Designing a minibinder against an XRE family transcriptional regulator

The target is a bacterial XRE family transcriptional regulator: MLHKALRHLRRYHRMTQEELASRLEISNNYLSEIESGKKAHAITVDLLNRYASVFGVPVSSLMLFSEELESDKRSEKIRVAMASNVLKVLDWVAADDERRA

The starting binder is: HLSEAEQKRRDRIFNKALKAGLKGDYAKFFRIVNDVEDEAEQRDIYREWMRQLEGESRPGGLKLLFSALDEMYRALLAAVAQ

Backbone model:
Amino acid sequence: MLHKALRHLRRYHRMTQEELASRLEISNNYLSEIESGKKAHAITVDLLNRYASVFGVPVSSLMLFSEELESDKRSEKIRVAMASNVLKVLDWVAADDERRA
Amino acid sequence: HLSEAEQKRRDRIFNKALKAGLKGDYAKFFRIVNDVEDEAEQRDIYREWMRQLEGESRPGGLKLLFSALDEMYRALLAAVAQ
Repeated sequence: MLHKALRHLRRYHRMTQEELASRLEISNNYLSEIESGKKAHAITVDLLNRYASVFGVPVSSLMLFSEELESDKRSEKIRVAMASNVLKVLDWVAADDERRA
Repeated sequence: HLSEAEQKRRDRIFNKALKAGLKGDYAKFFRIVNDVEDEAEQRDIYREWMRQLEGESRPGGLKLLFSALDEMYRALLAAVAQ
């Protein structure tokens, strides 16, 4: 879910992948792979800090969108649901700017 | 077009959700909005909540949205730790 959060945050800020890749100082291909989930597990703390700086949110908050594979299922289900609610807010606010019918 | 009764129902839900969200009861806010079946109705509530969080500044509103998530998570951790 981290890759979805990062994609929605980019859309919320009305940035293209090319614009964001330039600001993050990474290649367009690498950013595309991050947002598709192909490289989600490979995101470094340094890159995540740069994302946080660009988007104006705390890096600790971005980390709440990370999935834990072997944690308490009850508390993880609740955390995932909380993060999913925030994703929905971002998606619909960004989508409204794009005038989706 | 919506019936008068349906408009009243939507207004009541809208006001109840926003009251919860603006006073910081985020668990209640999301519970109310998640029970809404119509996506356009959900979207309108989320948009108005974000508009009020943003005020004149989108970066400020975004920070407050993520603070809500952090606060809910910290409350969860506290409940588990007892």

All structures and outcomes described here are a model's predictions, plausible but untested by experiment.

Take Val80Ile, in the binder's fourth helix, where valine only grazes target Ser75. Would you keep this mutant or drop it?

Prediction: keep it; modelled binding improves, making this the baseline, the design we build on and compare against. Ile80 settles against target Ser75, and contacts shift elsewhere, with binder Gln42 gaining a hydrogen bond to target Lys88. The extra carbon probably brings the target within reach.

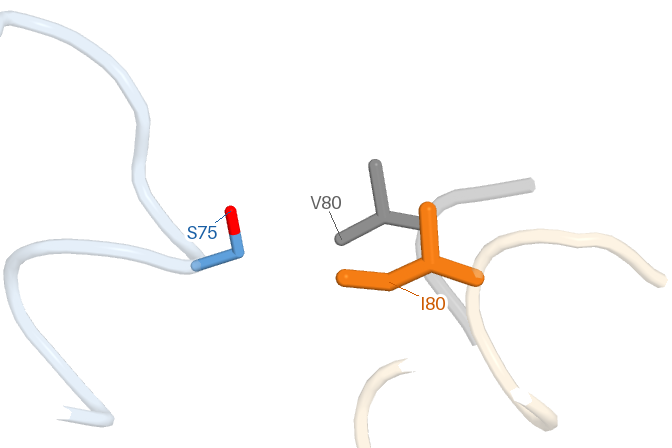
Val80Ile beside target Ser75, with the old side chain gray, the new one orange and the target blue. Dashes in these pictures mark polar contacts in a single prediction; only those that persist from model to model count as bonds in the text.

Now combine Lys63Arg/Leu69Met/Met72Gly/Ala79Glu, all in helix 4. Lys63 rests on target Gly56, Leu69 on target Leu64, Phe65, Met82, Ala83 and Val86, and Met72 on target Met82; Ala79 has no stable partner. Is this mutant at least as good as the baseline?

Prediction: yes, it surpasses it, and all four replacements carry forward. Met69 keeps leucine's partners and adds target Ser61, while Arg63 and Gly72 only skim theirs. Flexible methionine may fit this largely nonpolar patch better, though no single replacement can claim the gain.

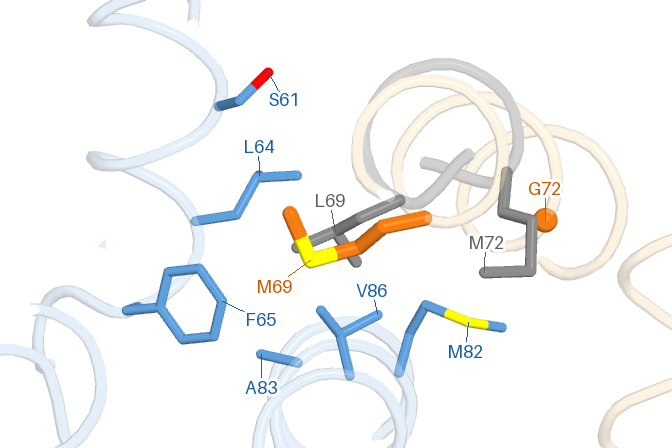
Leu69Met and Met72Gly with target Ser61, Leu64, Phe65, Met82, Ala83 and Val86.

Binder Asn34, in helix 2, brushes target Asn85, and Leu62, in helix 4, lies against target Leu9, Tyr12 and Val57. What's the likely effect of Asn34Tyr/Leu62Ile?

Prediction: likely a large loss in binding, with no reliable placement on the target. Tyrosine's bulk or isoleucine's branching near the backbone could be responsible.

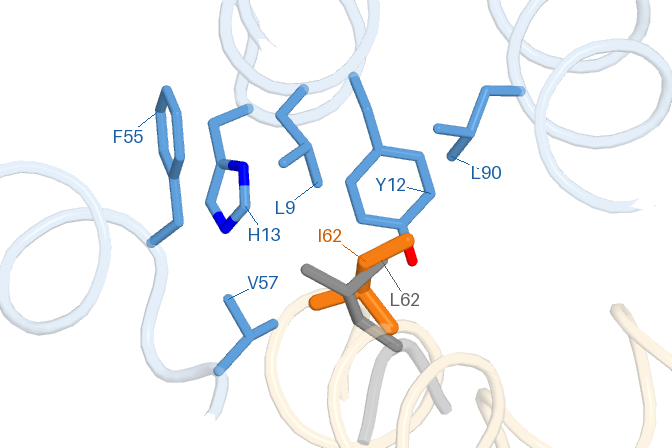
Leu62Ile among target Leu9, Tyr12, His13, Phe55, Val57 and Leu90.

Consider Met69Ile/Ile80Glu. Met69 fills the patch around target Phe65 and Met82, and in this baseline Ile80 leans on target Arg74 and Ile78. Keep it or drop it?

Prediction: drop it; expected binding suffers badly, and no convincing complex emerges. Isoleucine may lack methionine's reach, and glutamate may spoil nonpolar packing, but their effects cannot be separated.

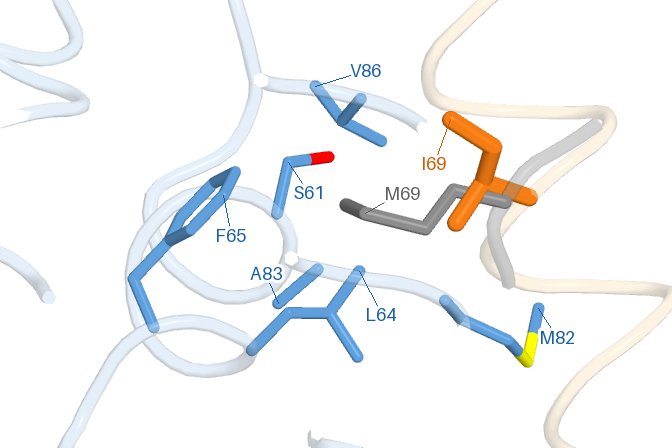
Met69Ile with target Ser61, Leu64, Phe65, Met82, Ala83 and Val86.

Ile80Asp changes only the isoleucine lying on target Arg74 and Ile78. We need to match the baseline at least. Does it clear that bar?

Prediction: no, it falls short. Asp80 forms a salt bridge with target Arg74 but gives up Ile78, and binder Met69 loses target Ala83. The charge pair apparently cannot repay the lost hydrophobic contact.

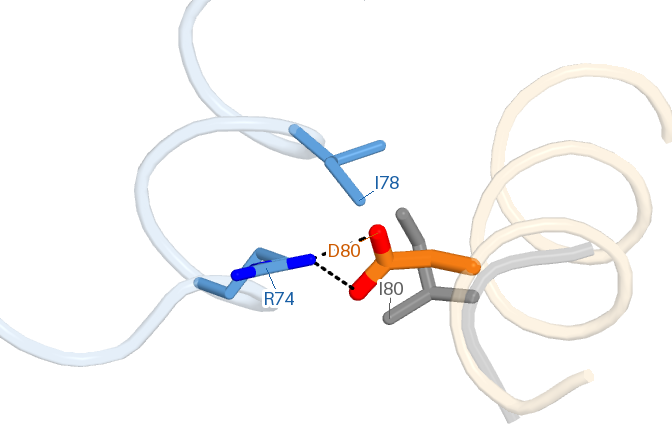
Ile80Asp beside target Arg74 and Ile78.

In binder helix 4, Arg63 hardly reaches target Gly56, while Leu77 sits against target Ser75. What would you expect of Arg63Val/Leu77Glu?

Prediction: likely much weaker binding. Val63 grazes target Phe55, Gly56 and Val57, and Glu77 retains little contact with target Ser75. Binder Glu39 gains a salt bridge to target Lys88, but binder Gln42 and Tyr46 both leave target Trp92. Such distant changes suggest that the whole binder shifts.

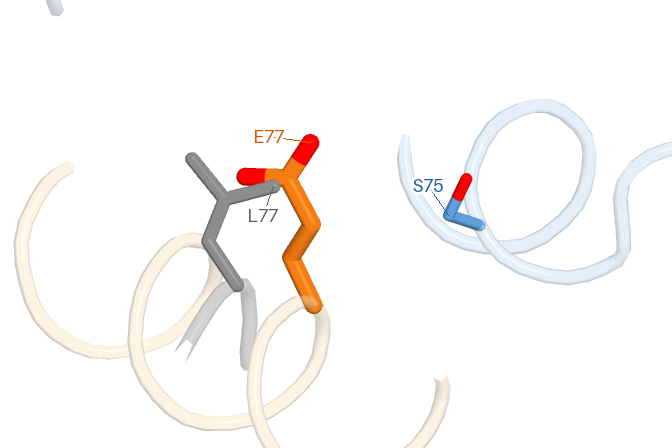
Leu77Glu near target Ser75, with the old binder laid onto the new pose.

Phe30Leu replaces a helix 2 ring that rests on target Met82 and Asn85. Would you keep it?

Prediction: drop it; computed binding falls sharply, and the binder's position becomes uncertain. Leucine is also hydrophobic, so the flat shape of the ring may be what counts.

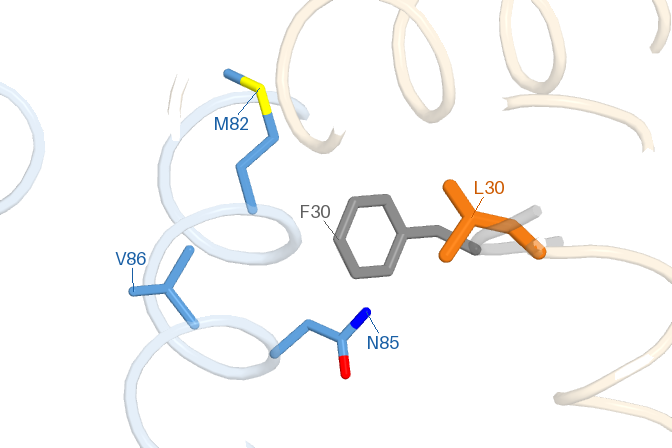
Phe30Leu with target Met82, Asn85 and Val86.

Lys28Gly/Phe30Leu removes the same ring from target Met82 and Asn85, along with a helix 2 lysine that has no lasting target contact. Does the pair measure up to the baseline?

Prediction: no, it falls far short, again without a dependable pose. Phe30Leu alone could account for this, and glycine, which tends to loosen helices, offers no rescue.

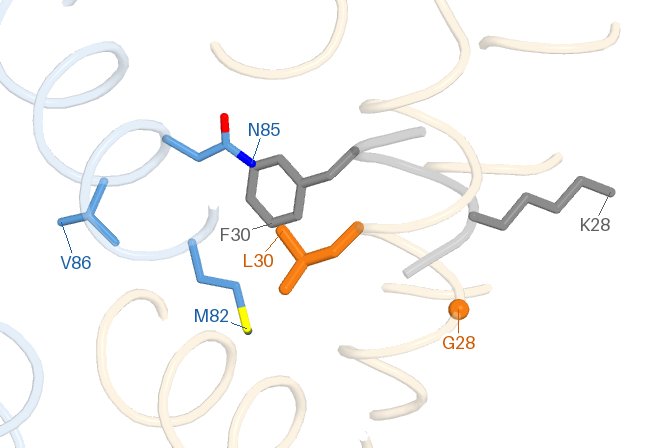
Lys28Gly and Phe30Leu with target Met82, Asn85 and Val86.

With Phe30Gln, a polar amide takes the ring's place beside target Met82 and Asn85. What's the likely effect?

Prediction: likely a large loss in binding, with no well-defined complex. Glutamine could in principle hydrogen-bond to asparagine, but that seems no substitute for ring packing.

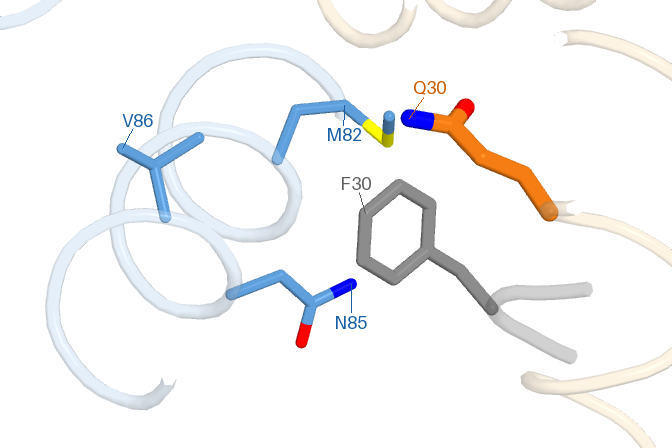
Phe30Gln with target Met82, Asn85 and Val86.

Try Glu39Ile/Arg47Asn/Phe66Asn/Ile80Gln. In helix 3, Glu39 touches target Trp92 and Arg47 forms a salt bridge with target Asp96. In helix 4, Phe66 nestles among target Leu9, Val57, Ser61, Phe65, Val86 and Leu90, and Ile80 meets target Arg74 and Ile78. Keep or drop?

Prediction: drop it; modelled binding suffers severely, and the binder cannot be placed with confidence. Putting a small polar residue into Phe66's hydrophobic pocket is a plausible cause, though it is one of four changes.

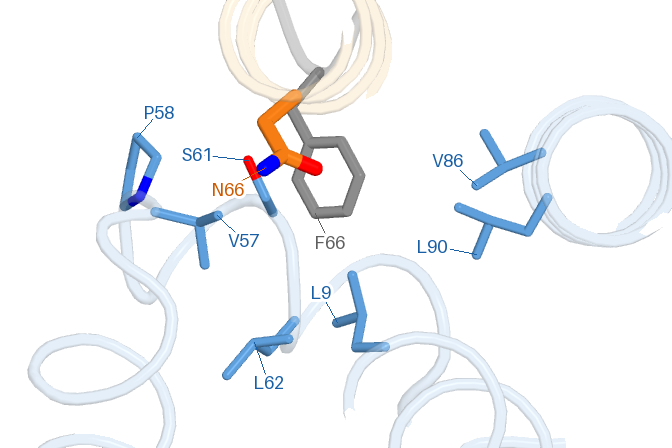
Phe66Asn with nearby target residues, including Leu9, Val57, Ser61, Val86 and Leu90.

Binder Arg58, in helix 4, lies against target Tyr12 and shares hydrogen bonds with it through the backbone. It also pairs with target Asp97, despite the like charge of target Arg14 nearby. Does Arg58Trp at least equal the baseline?

Prediction: no, it misses by a wide margin and yields no trustworthy pose. Tryptophan removes the repulsion, but arginine's salt bridge and side-chain hydrogen bonding probably matter more.

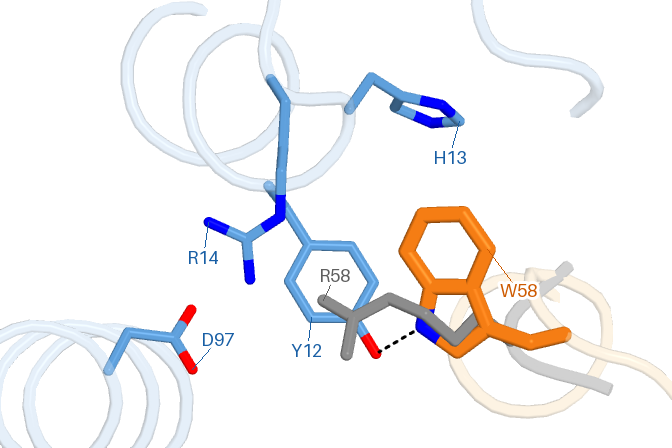
Arg58Trp with target Tyr12, His13, Arg14 and Asp97.

Neither binder Asp35, in helix 2, nor Asp44, in helix 3, touches the target consistently. What is Asp35Ala/Asp44Arg likely to do?

Prediction: likely a gain in binding, and this mutant becomes the baseline. Neither new residue engages the target, and binder Phe66 loses target Val86, so the contacts do not explain it. Greater helix stability or a more suitable overall charge might.

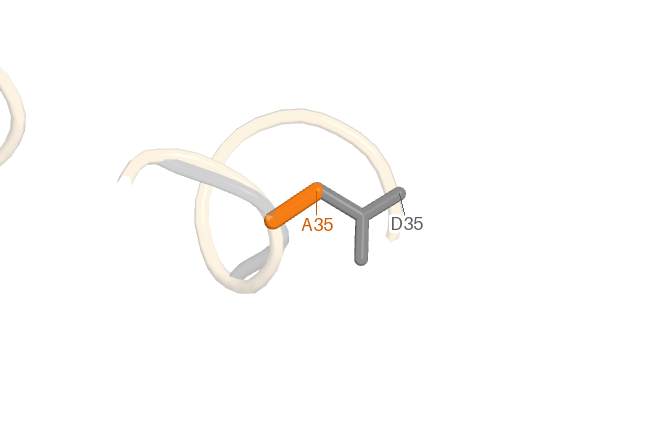
Asp35Ala, with no target residue close enough to draw.

Glu39Ala/Met69Tyr shortens the side chain on target Trp92 and enlarges the one on target Ser61, Leu64, Phe65, Met82, Ala83 and Val86. Would you keep this mutant?

Prediction: drop it; expected binding is far weaker. Tyr69 hydrogen-bonds to the backbone of target Arg79 but loses Ser61 and Phe65, while Ala39 scarcely reaches target Trp92. The rigid ring may fit poorly, although reduced packing on the tryptophan could also contribute.

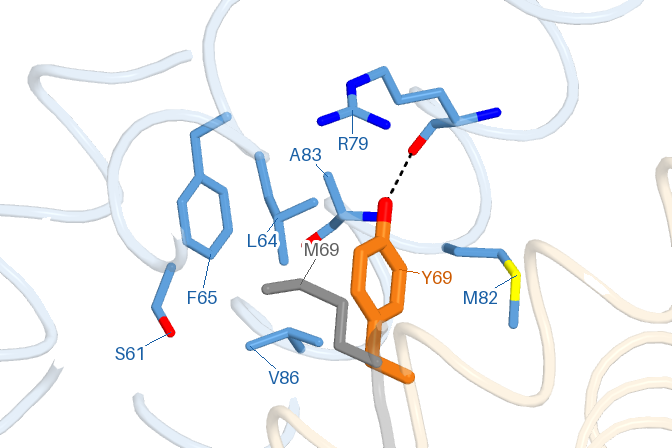
Met69Tyr with target Ser61, Leu64, Phe65, Arg79, Met82, Ala83 and Val86.

Binder Arg43, in helix 3, rests on target Trp92 and forms a salt bridge with target Asp96, close to the target's positive Arg99. Arg43Lys keeps the charge. Does it meet the baseline's standard?

Prediction: no, it falls short. Lys43 still touches the tryptophan, but the salt bridge disappears. Arginine's longer reach and broad charged tip probably let it serve both partners.

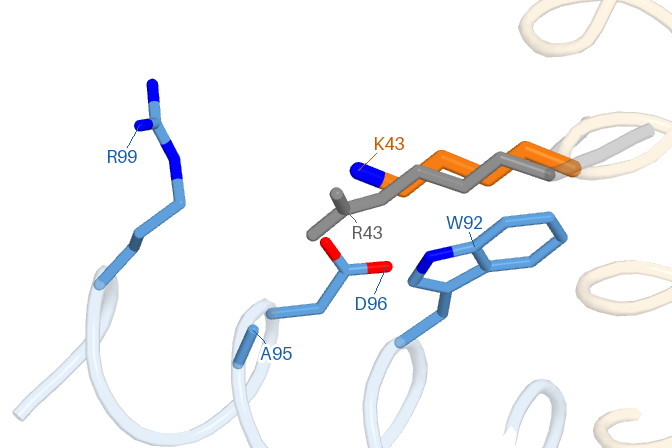
Arg43Lys with target Trp92, Ala95, Asp96 and Arg99.

Now take Glu39Lys/Leu62Val/Leu65Asp/Tyr73Trp. Glu39 meets target Trp92. Along helix 4, Leu62 contacts target Leu9, Tyr12 and Val57, and Leu65 target Val86, Val89 and Leu90. Tyr73 lies among target Leu64, Ile78, Arg79 and Met82 and hydrogen-bonds to target Glu70. What's the likely effect?

Prediction: likely a steep loss in binding, leaving no credible arrangement of the two chains. Burying aspartate among nonpolar residues is a natural suspect, but it is not tested alone.

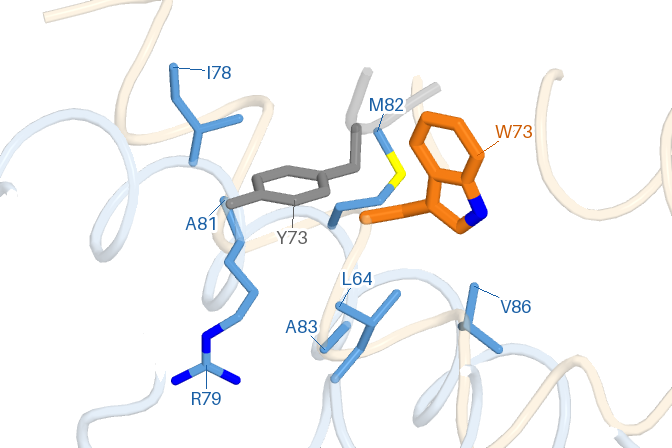
Tyr73Trp, laid onto the earlier design's pose, near target residues including Leu64, Ile78, Arg79 and Met82.

Consider Asn34Gln/Arg58Trp/Leu65Phe/Phe66Ile. Asn34 now hydrogen-bonds to target Asn85, Arg58 holds target Tyr12 and Asp97, and Leu65 and Phe66 cover the hydrophobic surface around target Leu90. Keep it or drop it?

Prediction: drop it; computed binding suffers greatly, and the pose is unresolved. Arg58Trp does similar harm alone, so we learn little about the other three.

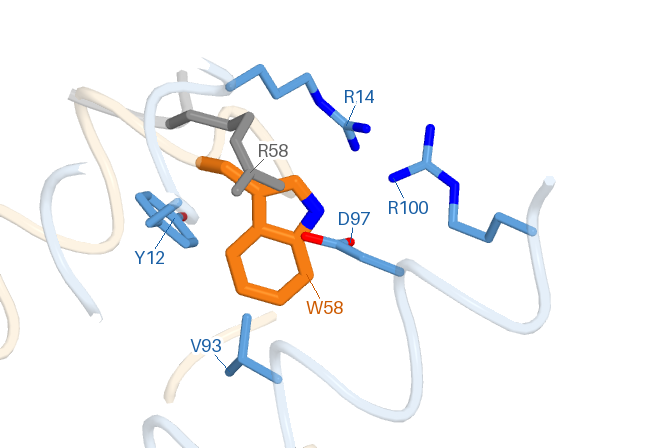
Arg58Trp with target Tyr12, Arg14, Val93, Asp97 and Arg100.

The binder's own Leu64, in helix 4, makes no regular contact with the target. Is Leu64Gln at least as good as the baseline?

Prediction: no, it is far worse. Gln64 also stays clear of the target, yet binder Asp70 and Tyr73 lose their hydrogen bonds to target Ser61 and Glu70, while binder Gln42 gains one to target Lys88. No direct contact explains this; the leucine may support the binder's fold.

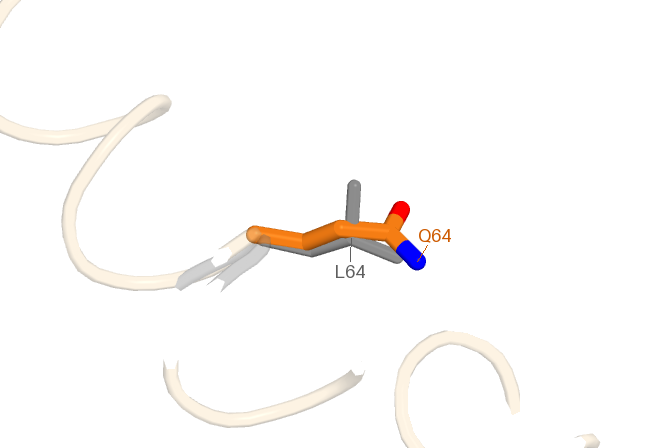
Binder Leu64Gln, with no target residue near enough to show.

Arg43Tyr puts a neutral ring where arginine touches target Trp92 and pairs with target Asp96. What effect do you expect?

Prediction: likely a large loss in binding. Tyr43 keeps the tryptophan contact and hydrogen-bonds to the aspartate, while binder Tyr73 loses its hydrogen bond to target Glu70. As with lysine, the missing salt bridge seems costly.

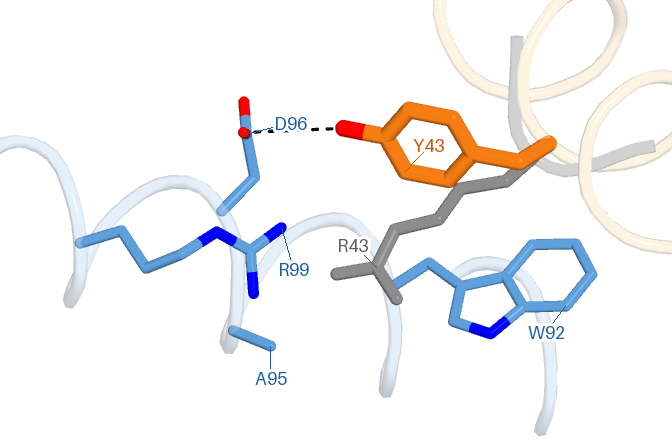
Arg43Tyr with target Trp92, Ala95, Asp96 and Arg99.

Phe30His/Gln42Leu changes the ring on target Met82 and Asn85 and the helix 3 glutamine on target Trp92. Would you keep it or drop it?

Prediction: either way; modelled binding hardly shifts, and the baseline stays. His30 retains target Met82 but not Asn85, and Leu42 rests on target Trp92. Histidine may preserve a flat ring that leucine and glutamine lack at position 30, though Leu42 could be compensating.

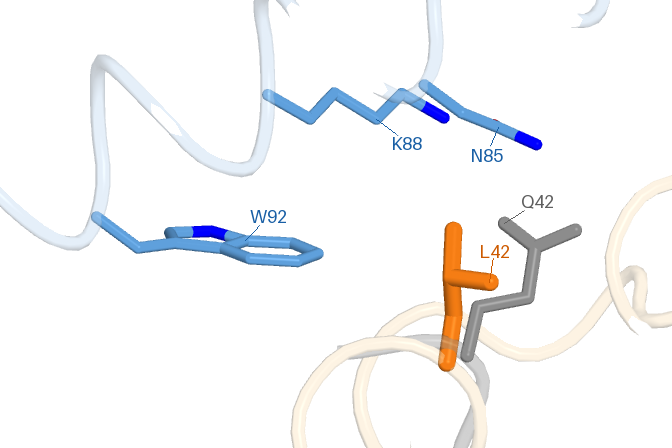
Gln42Leu near target Asn85, Lys88 and Trp92, with the old binder laid onto the new pose.

The best design therefore carries Asp35Ala/Asp44Arg/Lys63Arg/Leu69Met/Met72Gly/Ala79Glu/Val80Ile. It is predicted to bind far better than the start, through a confidently modelled interface.

Its sequence is: HLSEAEQKRRDRIFNKALKAGLKGDYAKFFRIVNAVEDEAEQRRIYREWMRQLEGESRPGGLRLLFSAMDEGYRALLAEIAQ

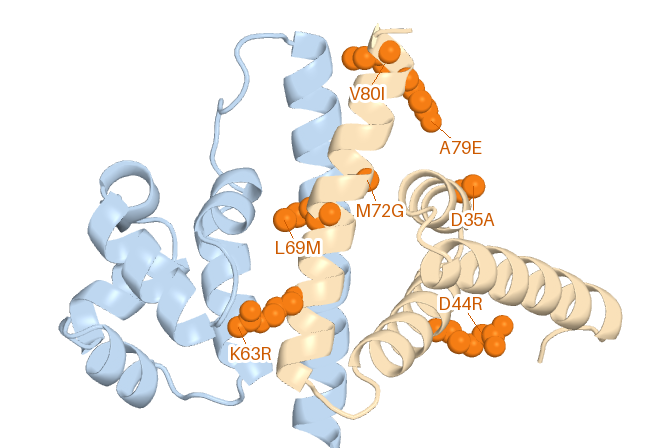
The whole final complex, with the target pale blue, the binder pale orange and side chains that differ from the start as orange spheres.

So what does this target want from a binder? The predictions favor a hydrophobic face on helix 4, with binder Leu62, Leu65, Phe66, Met69 and Tyr73 covering the target's surface from Leu9 and Val57 to Met82 and Val86. At binder position 80, isoleucine does better than valine or aspartate. Helix 2 appears to need a flat ring at position 30, against target Met82.

Around that core, they favor arginine at binder position 43, spanning target Trp92 and Asp96, and at 58, spanning target Tyr12 and Asp97. They argue against replacing either arginine or putting leucine or glutamine at 30. Less certainly, since the replacements come in groups, they discourage polar residues in the core and isoleucine or tyrosine at 69. Positions away from the interface deserve care too: the predictions favor keeping binder Leu64, and prefer binder Ala35 and Arg44 together over the original aspartates.